Biochemist: The target is a DUF985 domain-containing protein: MSKASSTPINPDQLIGKLGLQPHPEGGHFRETFRDNPPEGQQRASSTAIYYLLKAGERSHWHRVDATEVWHWYAGDPLRLSIAANDEDTPEHMTLGPNISAGERPQGIVRKDEWQAAEPLGAWTLVGCTVAPGFDFAGFELAPKDWQPGTTTK

The starting minibinder is: SKEEENKLFQKNWAEHFAKFVQNFVKFVEEYGGDEDYKDFVEFYKKMFKKNFEHSFKLFMKEFEKRIGGGKPSEEIQEVLKMFEKVFLQ

Predicted complex (target, then binder):
């Protein structure tokens, strides 16, 4: 497909084209890969998804019991926010293609760290890989309106 | 022993499934009473259900390989009943 196309891709068309569905933490996603566990092990070795956020949407504060890597693919830059503990003020990074401007194509969230994300423009498409693979047994979504670094939960 | 290993295998899976159900219940308690989240909650239930069913298929595949037949442990059966109860309408 030529980059020279003059018609911008509408995020709703992209959601349809990639077969994305609403995600519990916000946005739209689809699991594209699950590396089923080696013989005798419970948990997939890794998983990967496409994840799309439109303006006004966000990945709500959540944590998983495995390392997650966010990979910027397309659209506008994404703000990725991370906190190691409930009490920590979140640290932020901008995921995007403009490395010279301080954007990073990848963001790494360590096991059990709180994470959240929001697009900085009209929409962002990322991939998220989790190893060992994602499982709801290790997933926690924070209460509504809660964020790390506050006394309210 | 092989018998002890098979009991531990099933116990580990039972604990995994129990955490799964607990996390689902916690989600429903936090979001389930909010009409603004009704569609979100219904979609999330579907995703939890799909994930649980996938994990259960992996368990049964390994169970058949190790044990060959019969019923899973009482712990597994109890978790399956709990899963069905919490995911009913």
């Amino acid at each position: 497909m030529s980059k020279a196309s003059s018609t911008p891709i509408n995020p709703d068309q992209l959601i349809g084209k990639l077969g994305l569905q609403p995600h519990p933490e916000g946005g739209h996603f689809r699991e594209t890969f699950r590396d089923n566990p080696p013989e005798g092990q419970q948990r997939a070795s890794s998983t990967a998804i496409y994840y799309l956020l439109k303006a006004g949407e966000r990945s709500h504060w959540h944590r998983v019991d495995a390392t997650e890597v966010w990979h910027w693919y397309a659209g506008d830059p994404l703000r990725l926010s991370i906190a190691a503990n409930d009490e920590d003020t979140p640290e932020h990074m901008t995921l995007g293609p403009n490395i010279s401007a301080g954007e990073r194509p990848q963001g790494i969230v360590r096991k059990d760290e709180w994470q959240a994300a929001e697009p900085l423009g009209a929409w962002t498409l990322v991939g998220c890989t989790v190893a060992p693979g994602f499982d709801f047994a290790g997933f926690e979504l924070a209460p509504k309106d809660w964020q790390p670094g506050t006394t309210t939960k | 022993s092989k018998e002890e290993e098979n009991k531990l295998f099933q116990k580990n899976w039972a604990e995994h499934f129990a955490k799964f159900v607990q996390n689902f219940v916690k989600f429903v308690e936090e979001y389930g009473g909010d009409e603004d989240y009704k569609d979100f909650v219904e979609f999330y239930k579907k995703m939890f259900k799909k994930n649980f069913e996938h994990s259960f298929k992996l368990f049964m595949k390994e169970f058949e390989k190790r044990i060959g037949g019969g019923k899973p442990s009482e712990e597994i059966q109890e978790v399956l009943k709990m899963f069905e109860k919490v995911f009913l309408q």

Structural biologist: All structures here are predicted, and every binding outcome is computed from them rather than measured.

Biochemist: Take Phe43 to Met, in the binder's second helix. The ring rests against target Gln21, Pro22 and Phe29. Is this variant expected to keep, gain or lose binding?

Structural biologist: It is likely to lose binding, so the starting design remains the parent, the design we build on. The variant cannot be placed reliably on the target, which leaves the cause unclear.

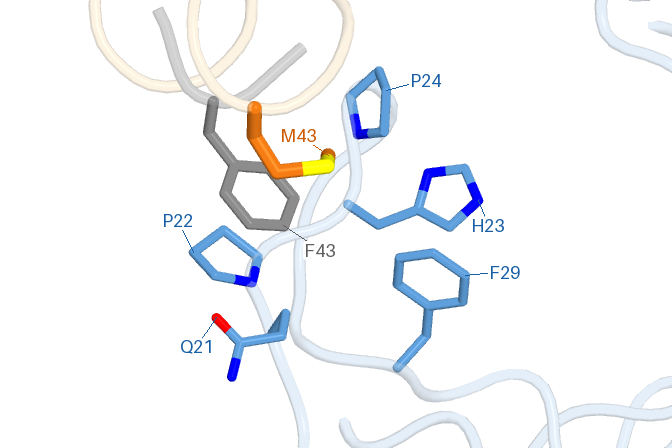
Phe43 to Met, with the old side chain in gray, the new one in orange, and target residues including Gln21, Pro22 and Phe29 in blue. Each close-up shows one of several predicted models, with close polar atoms joined by dashes; only those that persist from model to model count as bonds in the text.

Biochemist: Binder Glu62, further along that helix, only grazes target Gly40. How would you rate Glu62 to Arg?

Structural biologist: Neutral, most likely, so it is not kept. The arginine hydrogen-bonds to the backbone of target Pro37 and leans on Glu39. The binder also shifts: its Arg66 gains a salt bridge to target Glu39, while its Asn12, Lys19 and Asn23 give up contacts. The gains and losses may cancel.

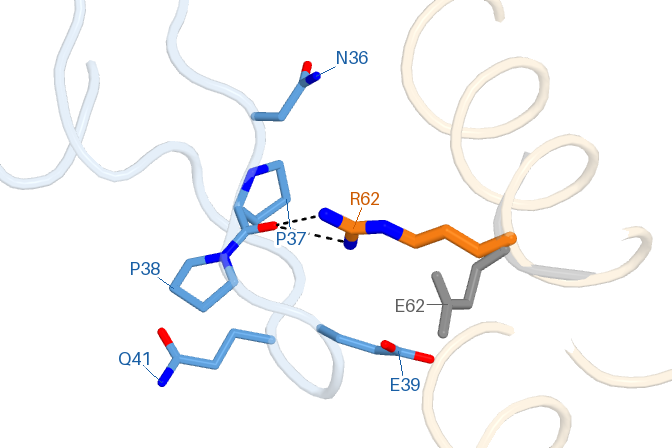
Glu62 to Arg near target Pro37 and Glu39, with the old binder laid onto the new pose.

Biochemist: Asp34, in the loop between the binder's first two helices, forms a salt bridge with target Lys144. If I order Asp34 to Thr, should I expect better or worse binding?

Structural biologist: Worse; predicted binding drops. No dependable bound structure emerges, but neutral threonine cannot pair charges with the lysine, a plausible reason for the loss.

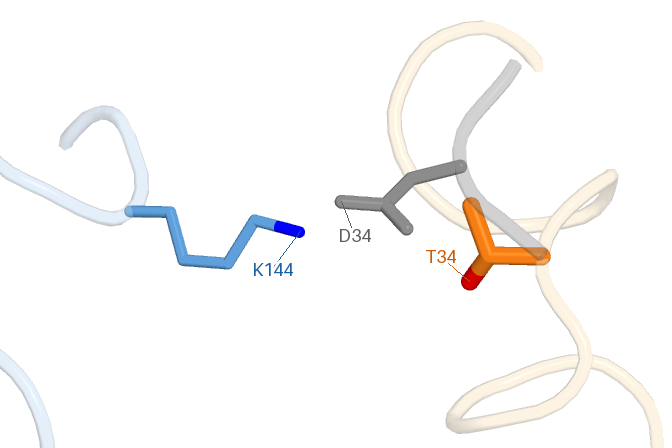
Asp34 to Thr beside target Lys144.

Biochemist: Binder Phe48, in the second helix, sits against target Phe136. What is the expected outcome of Phe48 to Asn?

Structural biologist: Likely impaired relative to the parent. The new contacts are uncertain, though a small polar amide would presumably cover the target's aromatic ring poorly.

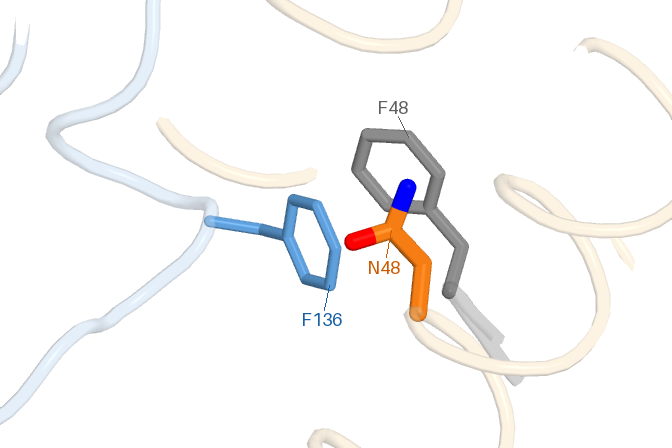
Phe48 to Asn beside target Phe136.

Biochemist: A turn along, binder Asn51 touches target Phe136 and hydrogen-bonds to its backbone. Tell me plainly whether Asn51 to Val helps or harms.

Structural biologist: It harms predicted binding, and the model settles on no clear arrangement. Valine's side chain cannot make that hydrogen bond, which may be the trouble.

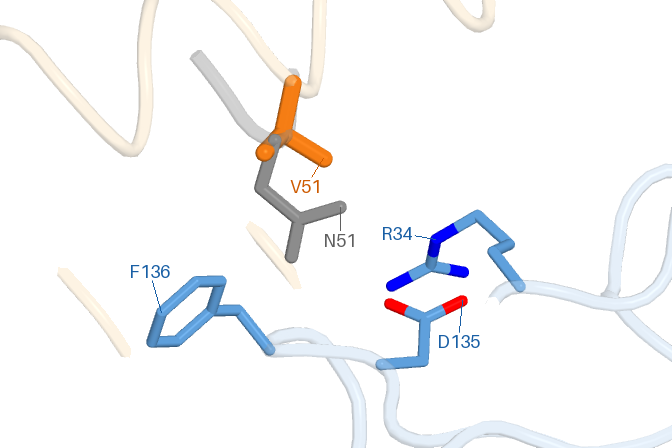
Asn51 to Val near target Arg34, Asp135 and Phe136.

Biochemist: Early in the second helix, binder Phe40 lies against target Pro24. Would Phe40 to Met keep, gain or lose binding?

Structural biologist: It is predicted to gain a great deal, and becomes the parent. Met40 still meets target Pro24 and also reaches Glu25 and Leu141. Elsewhere, binder Asp34 settles against target Lys144, while binder Phe43 leaves target Gln21 and Pro22. A flexible hydrophobic chain probably fits between the target's Pro24 and Leu141 better than a rigid ring.

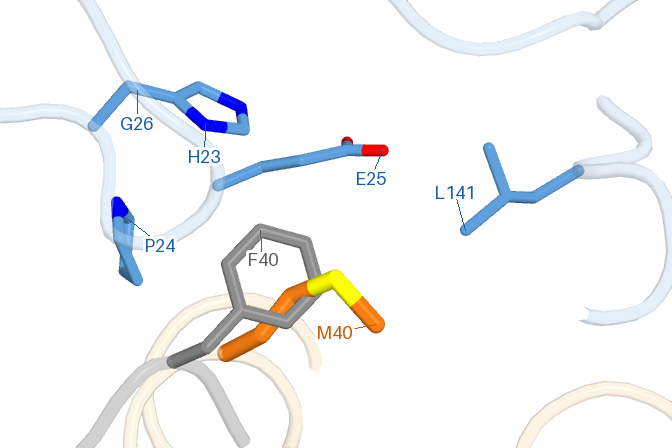
Phe40 to Met among target Pro24, Glu25 and Leu141.

Biochemist: In the first helix, binder Asn23 hydrogen-bonds to the target backbone at Phe136, Ala137 and Phe139. Rate Asn23 to Tyr against the new parent.

Structural biologist: Very harmful, most likely. There is no trustworthy complex to inspect. A compact amide can both donate and accept hydrogen bonds along exposed backbone, and tyrosine is probably too long and bulky to take its place.

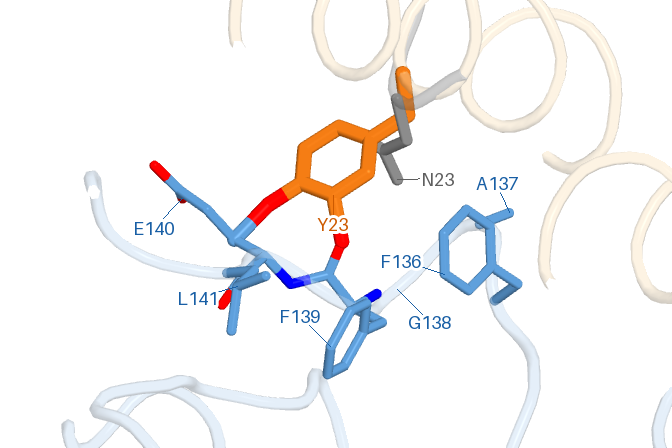
Asn23 to Tyr along target Phe136 through Leu141.

Biochemist: Binder Asn12, earlier in that helix, hydrogen-bonds through its backbone to target Gln42. I'm considering ordering Asn12 to Gly. Better or worse?

Structural biologist: Neither; predicted binding is about the same, and the parent stays. Glycine makes the same backbone bond, suggesting that the side chain adds little.

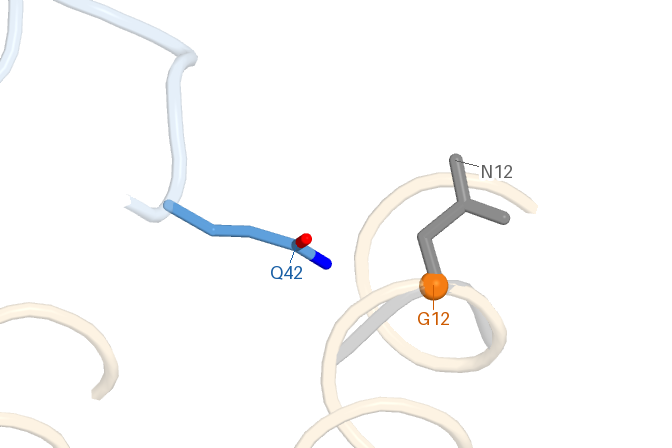
Asn12 to Gly beside target Gln42.

Biochemist: Back to binder Asn51, which touches target Phe136 and bonds to its backbone. What do you expect of Asn51 to Met?

Structural biologist: Binding is likely to be severely impaired relative to the parent. The binder's placement is unresolved, but methionine, like valine, offers hydrophobic surface in exchange for the amide. That again points to the hydrogen bond.

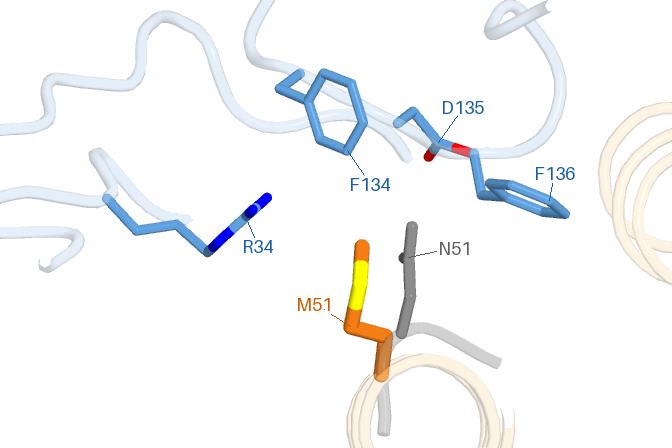
Asn51 to Met near target Arg34, Phe134, Asp135 and Phe136.

Biochemist: In the binder's loop, Asp34 now both rests on target Lys144 and pairs with its charge. Does Asp34 to Glu help or harm?

Structural biologist: It harms predicted binding badly, with no convincing docked arrangement. Glutamate keeps the charge but adds a methylene. Taken with threonine, this suggests that the loop needs aspartate's particular reach or conformation, and that charge alone is insufficient.

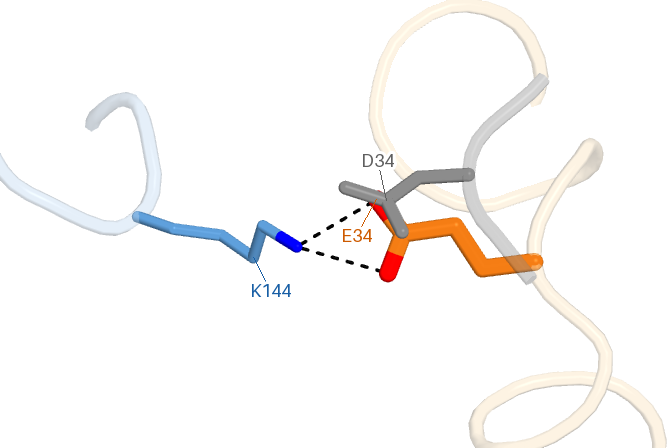
Asp34 to Glu beside target Lys144.

Biochemist: Binder Phe20, in the first helix, contacts target Asp135, Phe136 and Ala137. Should Phe20 to Ile keep, gain or lose binding?

Structural biologist: A large gain is predicted, and Ile20 joins Met40 in the parent. Isoleucine touches only target Ala137, but binder Phe48 now reaches target Phe139, while binder Asp34 lies less closely against target Lys144. Perhaps removing the ring lets neighbouring side chains seat better, even though this position itself touches less.

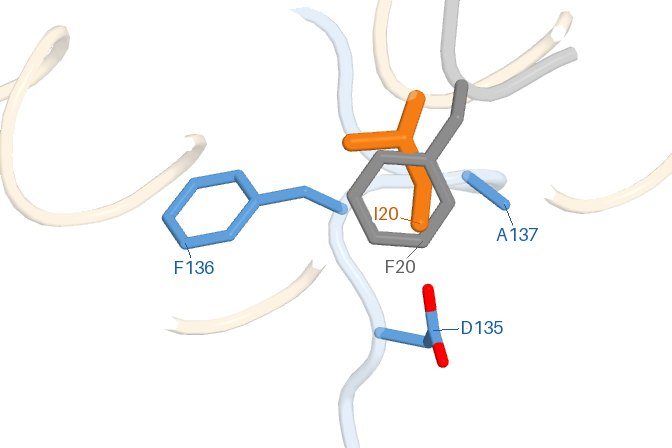
Phe20 to Ile beside target Asp135, Phe136 and Ala137.

Biochemist: Two turns along, binder Phe27 leans on target Leu141. How does Phe27 to Ile rate?

Structural biologist: Beneficial, most likely, and it is carried forward. Ile27 keeps the contact with target Leu141, which binder Tyr44 now meets too, although the salt bridge from binder Lys26 to target Glu140 drops out. The smaller hydrophobic side chain may leave room for a better fit around the leucine.

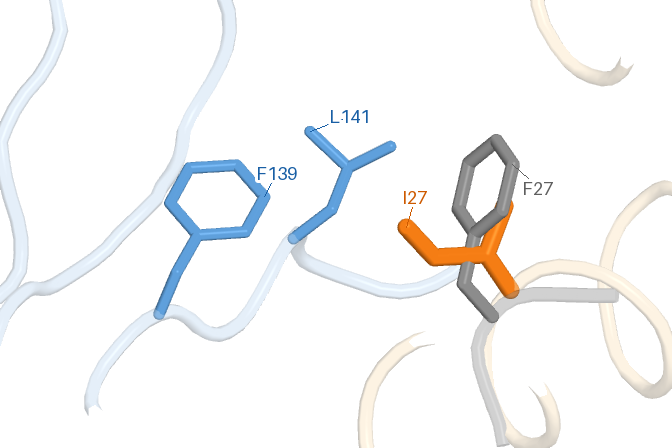
Phe27 to Ile near target Phe139 and Leu141.

Biochemist: Binder Asp39, in the second helix, just brushes target Pro24. Before I order Asp39 to Glu, is it better or worse than the parent?

Structural biologist: Neither, by prediction, so Asp39 stays. Glutamate also only skims the proline, and the position seems too peripheral for the extra length to matter.

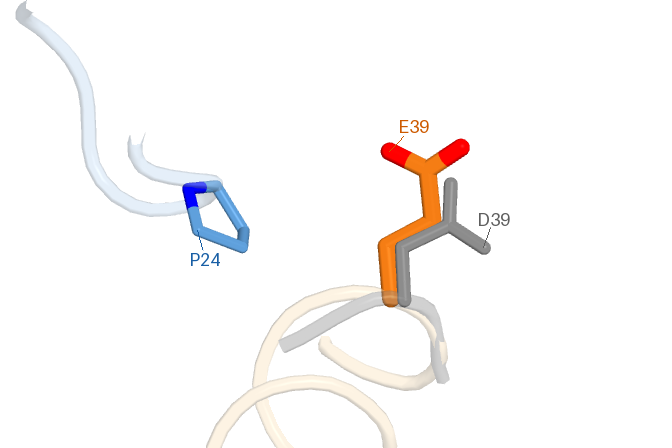
Asp39 to Glu near target Pro24.

Biochemist: In this parent, binder Phe43 contacts target Pro24 and Phe29. Give me the expected outcome of Phe43 to Lys.

Structural biologist: Likely improved, making this the new parent. Lys43 lies against target Pro24, presumably using its hydrocarbon stem, with no salt bridge. Binder Tyr44 and Met47 also gain contact with that proline, Tyr44 leaving target Leu141, and binder Tyr31 meets target Pro143. The benefit may come from this repacking. Methionine fares worse here, but in a parent without the substitutions at 20, 27 and 40, so the effect of losing the ring may depend on its surroundings.

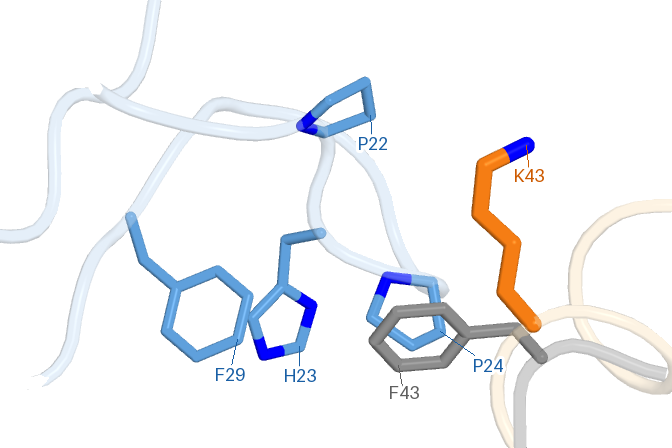
Phe43 to Lys near target Pro22, His23, Pro24 and Phe29.

Biochemist: Binder Asn51 now hydrogen-bonds to target Asp135, in addition to its contacts with target Phe136. Plainly, does Asn51 to Ile help or harm?

Structural biologist: It is expected to harm binding. Isoleucine still touches target Phe136, but the hydrogen bonds disappear. Some packing is gained elsewhere, while binder Asn12 loses its bond to target Gln42 and binder Lys65 its salt bridge to target Glu39. As with valine and methionine, hydrophobic contact seems unable to repay the loss of the amide.

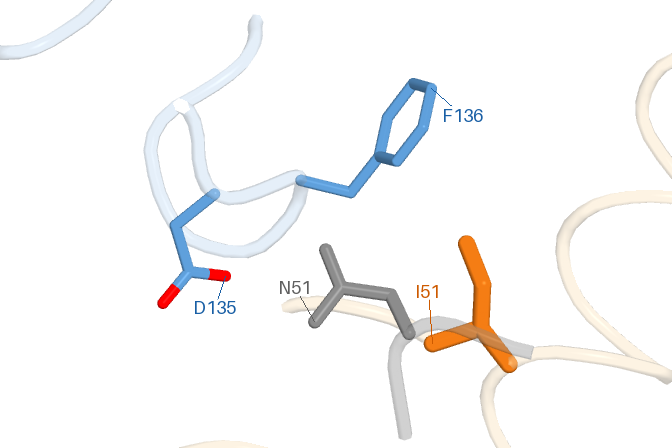
Asn51 to Ile beside target Asp135 and Phe136.

Biochemist: Binder His16, in the first helix, touches target Gln42 and Ala137 and hydrogen-bonds to Asp135. Would His16 to Asn keep, gain or lose binding?

Structural biologist: It is likely to keep it, and the parent is unchanged. Asn16 retains only the contact with target Gln42, and binder Asn51 also loses its bond to target Asp135. Bonds to that aspartate therefore look dispensable, so Asn51 may matter mainly for its bond to the target backbone.

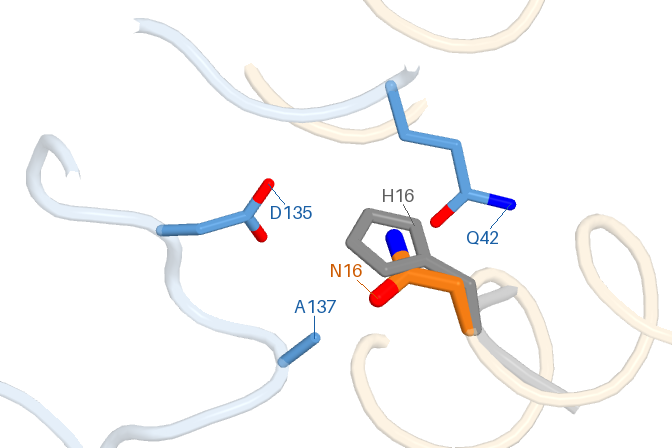
His16 to Asn among target Gln42, Asp135 and Ala137.

Biochemist: Binder Lys43 rests on target Pro24. How would you rate Lys43 to Leu?

Structural biologist: Neutral, most likely, so lysine stays. Leucine touches target Pro22 as well as Pro24. Its similar showing suggests that nonpolar contact serves in this parent and the positive charge is optional.

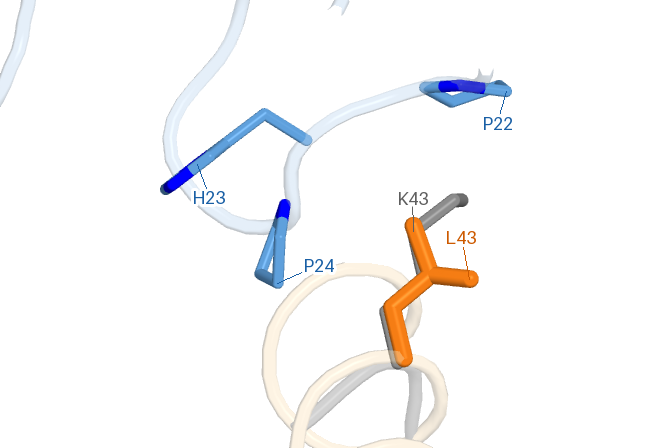
Lys43 to Leu beside target Pro22, His23 and Pro24.

Biochemist: Binder Tyr31, late in the first helix, lies across target Leu141, Pro143 and Lys144 and hydrogen-bonds to the backbone of Ala142 and Lys144. If I order Tyr31 to Phe, should it bind better or worse?

Structural biologist: Neither; modelled binding is about the same, and Tyr31 stays. Phenylalanine loses the hydrogen bonds but preserves the packing, so the ring probably does most of the work.

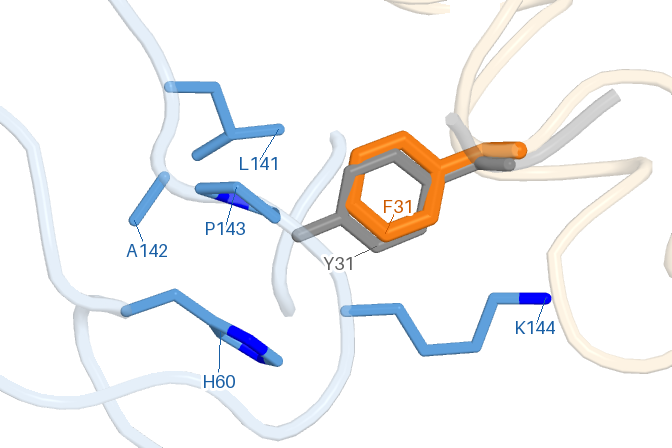
Tyr31 to Phe near target His60 and Leu141 through Lys144.

Biochemist: Which design comes out best overall?

Structural biologist: The one combining Phe20 to Ile, Phe27 to Ile, Phe40 to Met and Phe43 to Lys, which is predicted to bind far better than the start and has a confidently modelled interface. Its sequence is: SKEEENKLFQKNWAEHFAKIVQNFVKIVEEYGGDEDYKDMVEKYKKMFKKNFEHSFKLFMKEFEKRIGGGKPSEEIQEVLKMFEKVFLQ

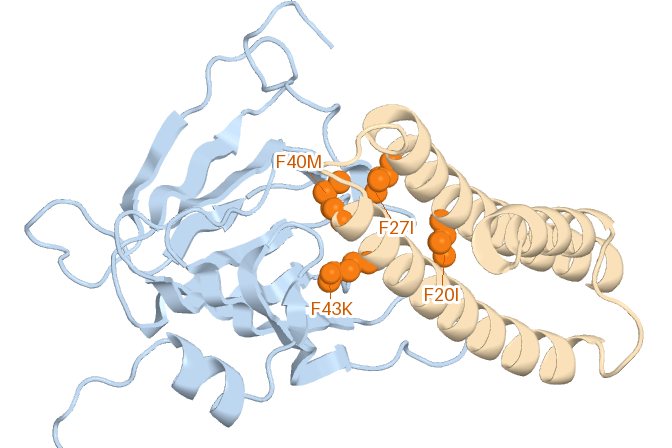
The final complex, with the target in pale blue, the binder in pale orange and the side chains that differ from the start as orange spheres.

Biochemist: What does this target want from a binder?

Structural biologist: The predictions favor two helices that cover its hydrophobic residues and carry short, precisely placed polar groups. Binder Tyr44, Met47 and Phe48 gather around target Phe136, and a small polar residue at 48 is disfavored. Binder Asn23 and Asn51 bond to the nearby target backbone, while Asp34 in the connecting loop pairs with target Lys144. Avoid a bulky ring at 23, hydrophobic replacements at 51, and either removing the charge or lengthening the side chain at 34.

Around those anchors, the predictions favor leaner side chains over phenylalanine. The largest gains come from methionine at binder position 40, between target Pro24 and Leu141, and isoleucine at 20, against target Ala137. Isoleucine at 27 suits target Leu141, and with those in place, lysine or leucine at 43 suits target Pro24. At binder position 31, an aromatic ring serves with or without its hydroxyl. The substitutions tried at binder positions 12, 16, 39 and 62 leave predicted binding about the same, making them the more promising places to vary the sequence.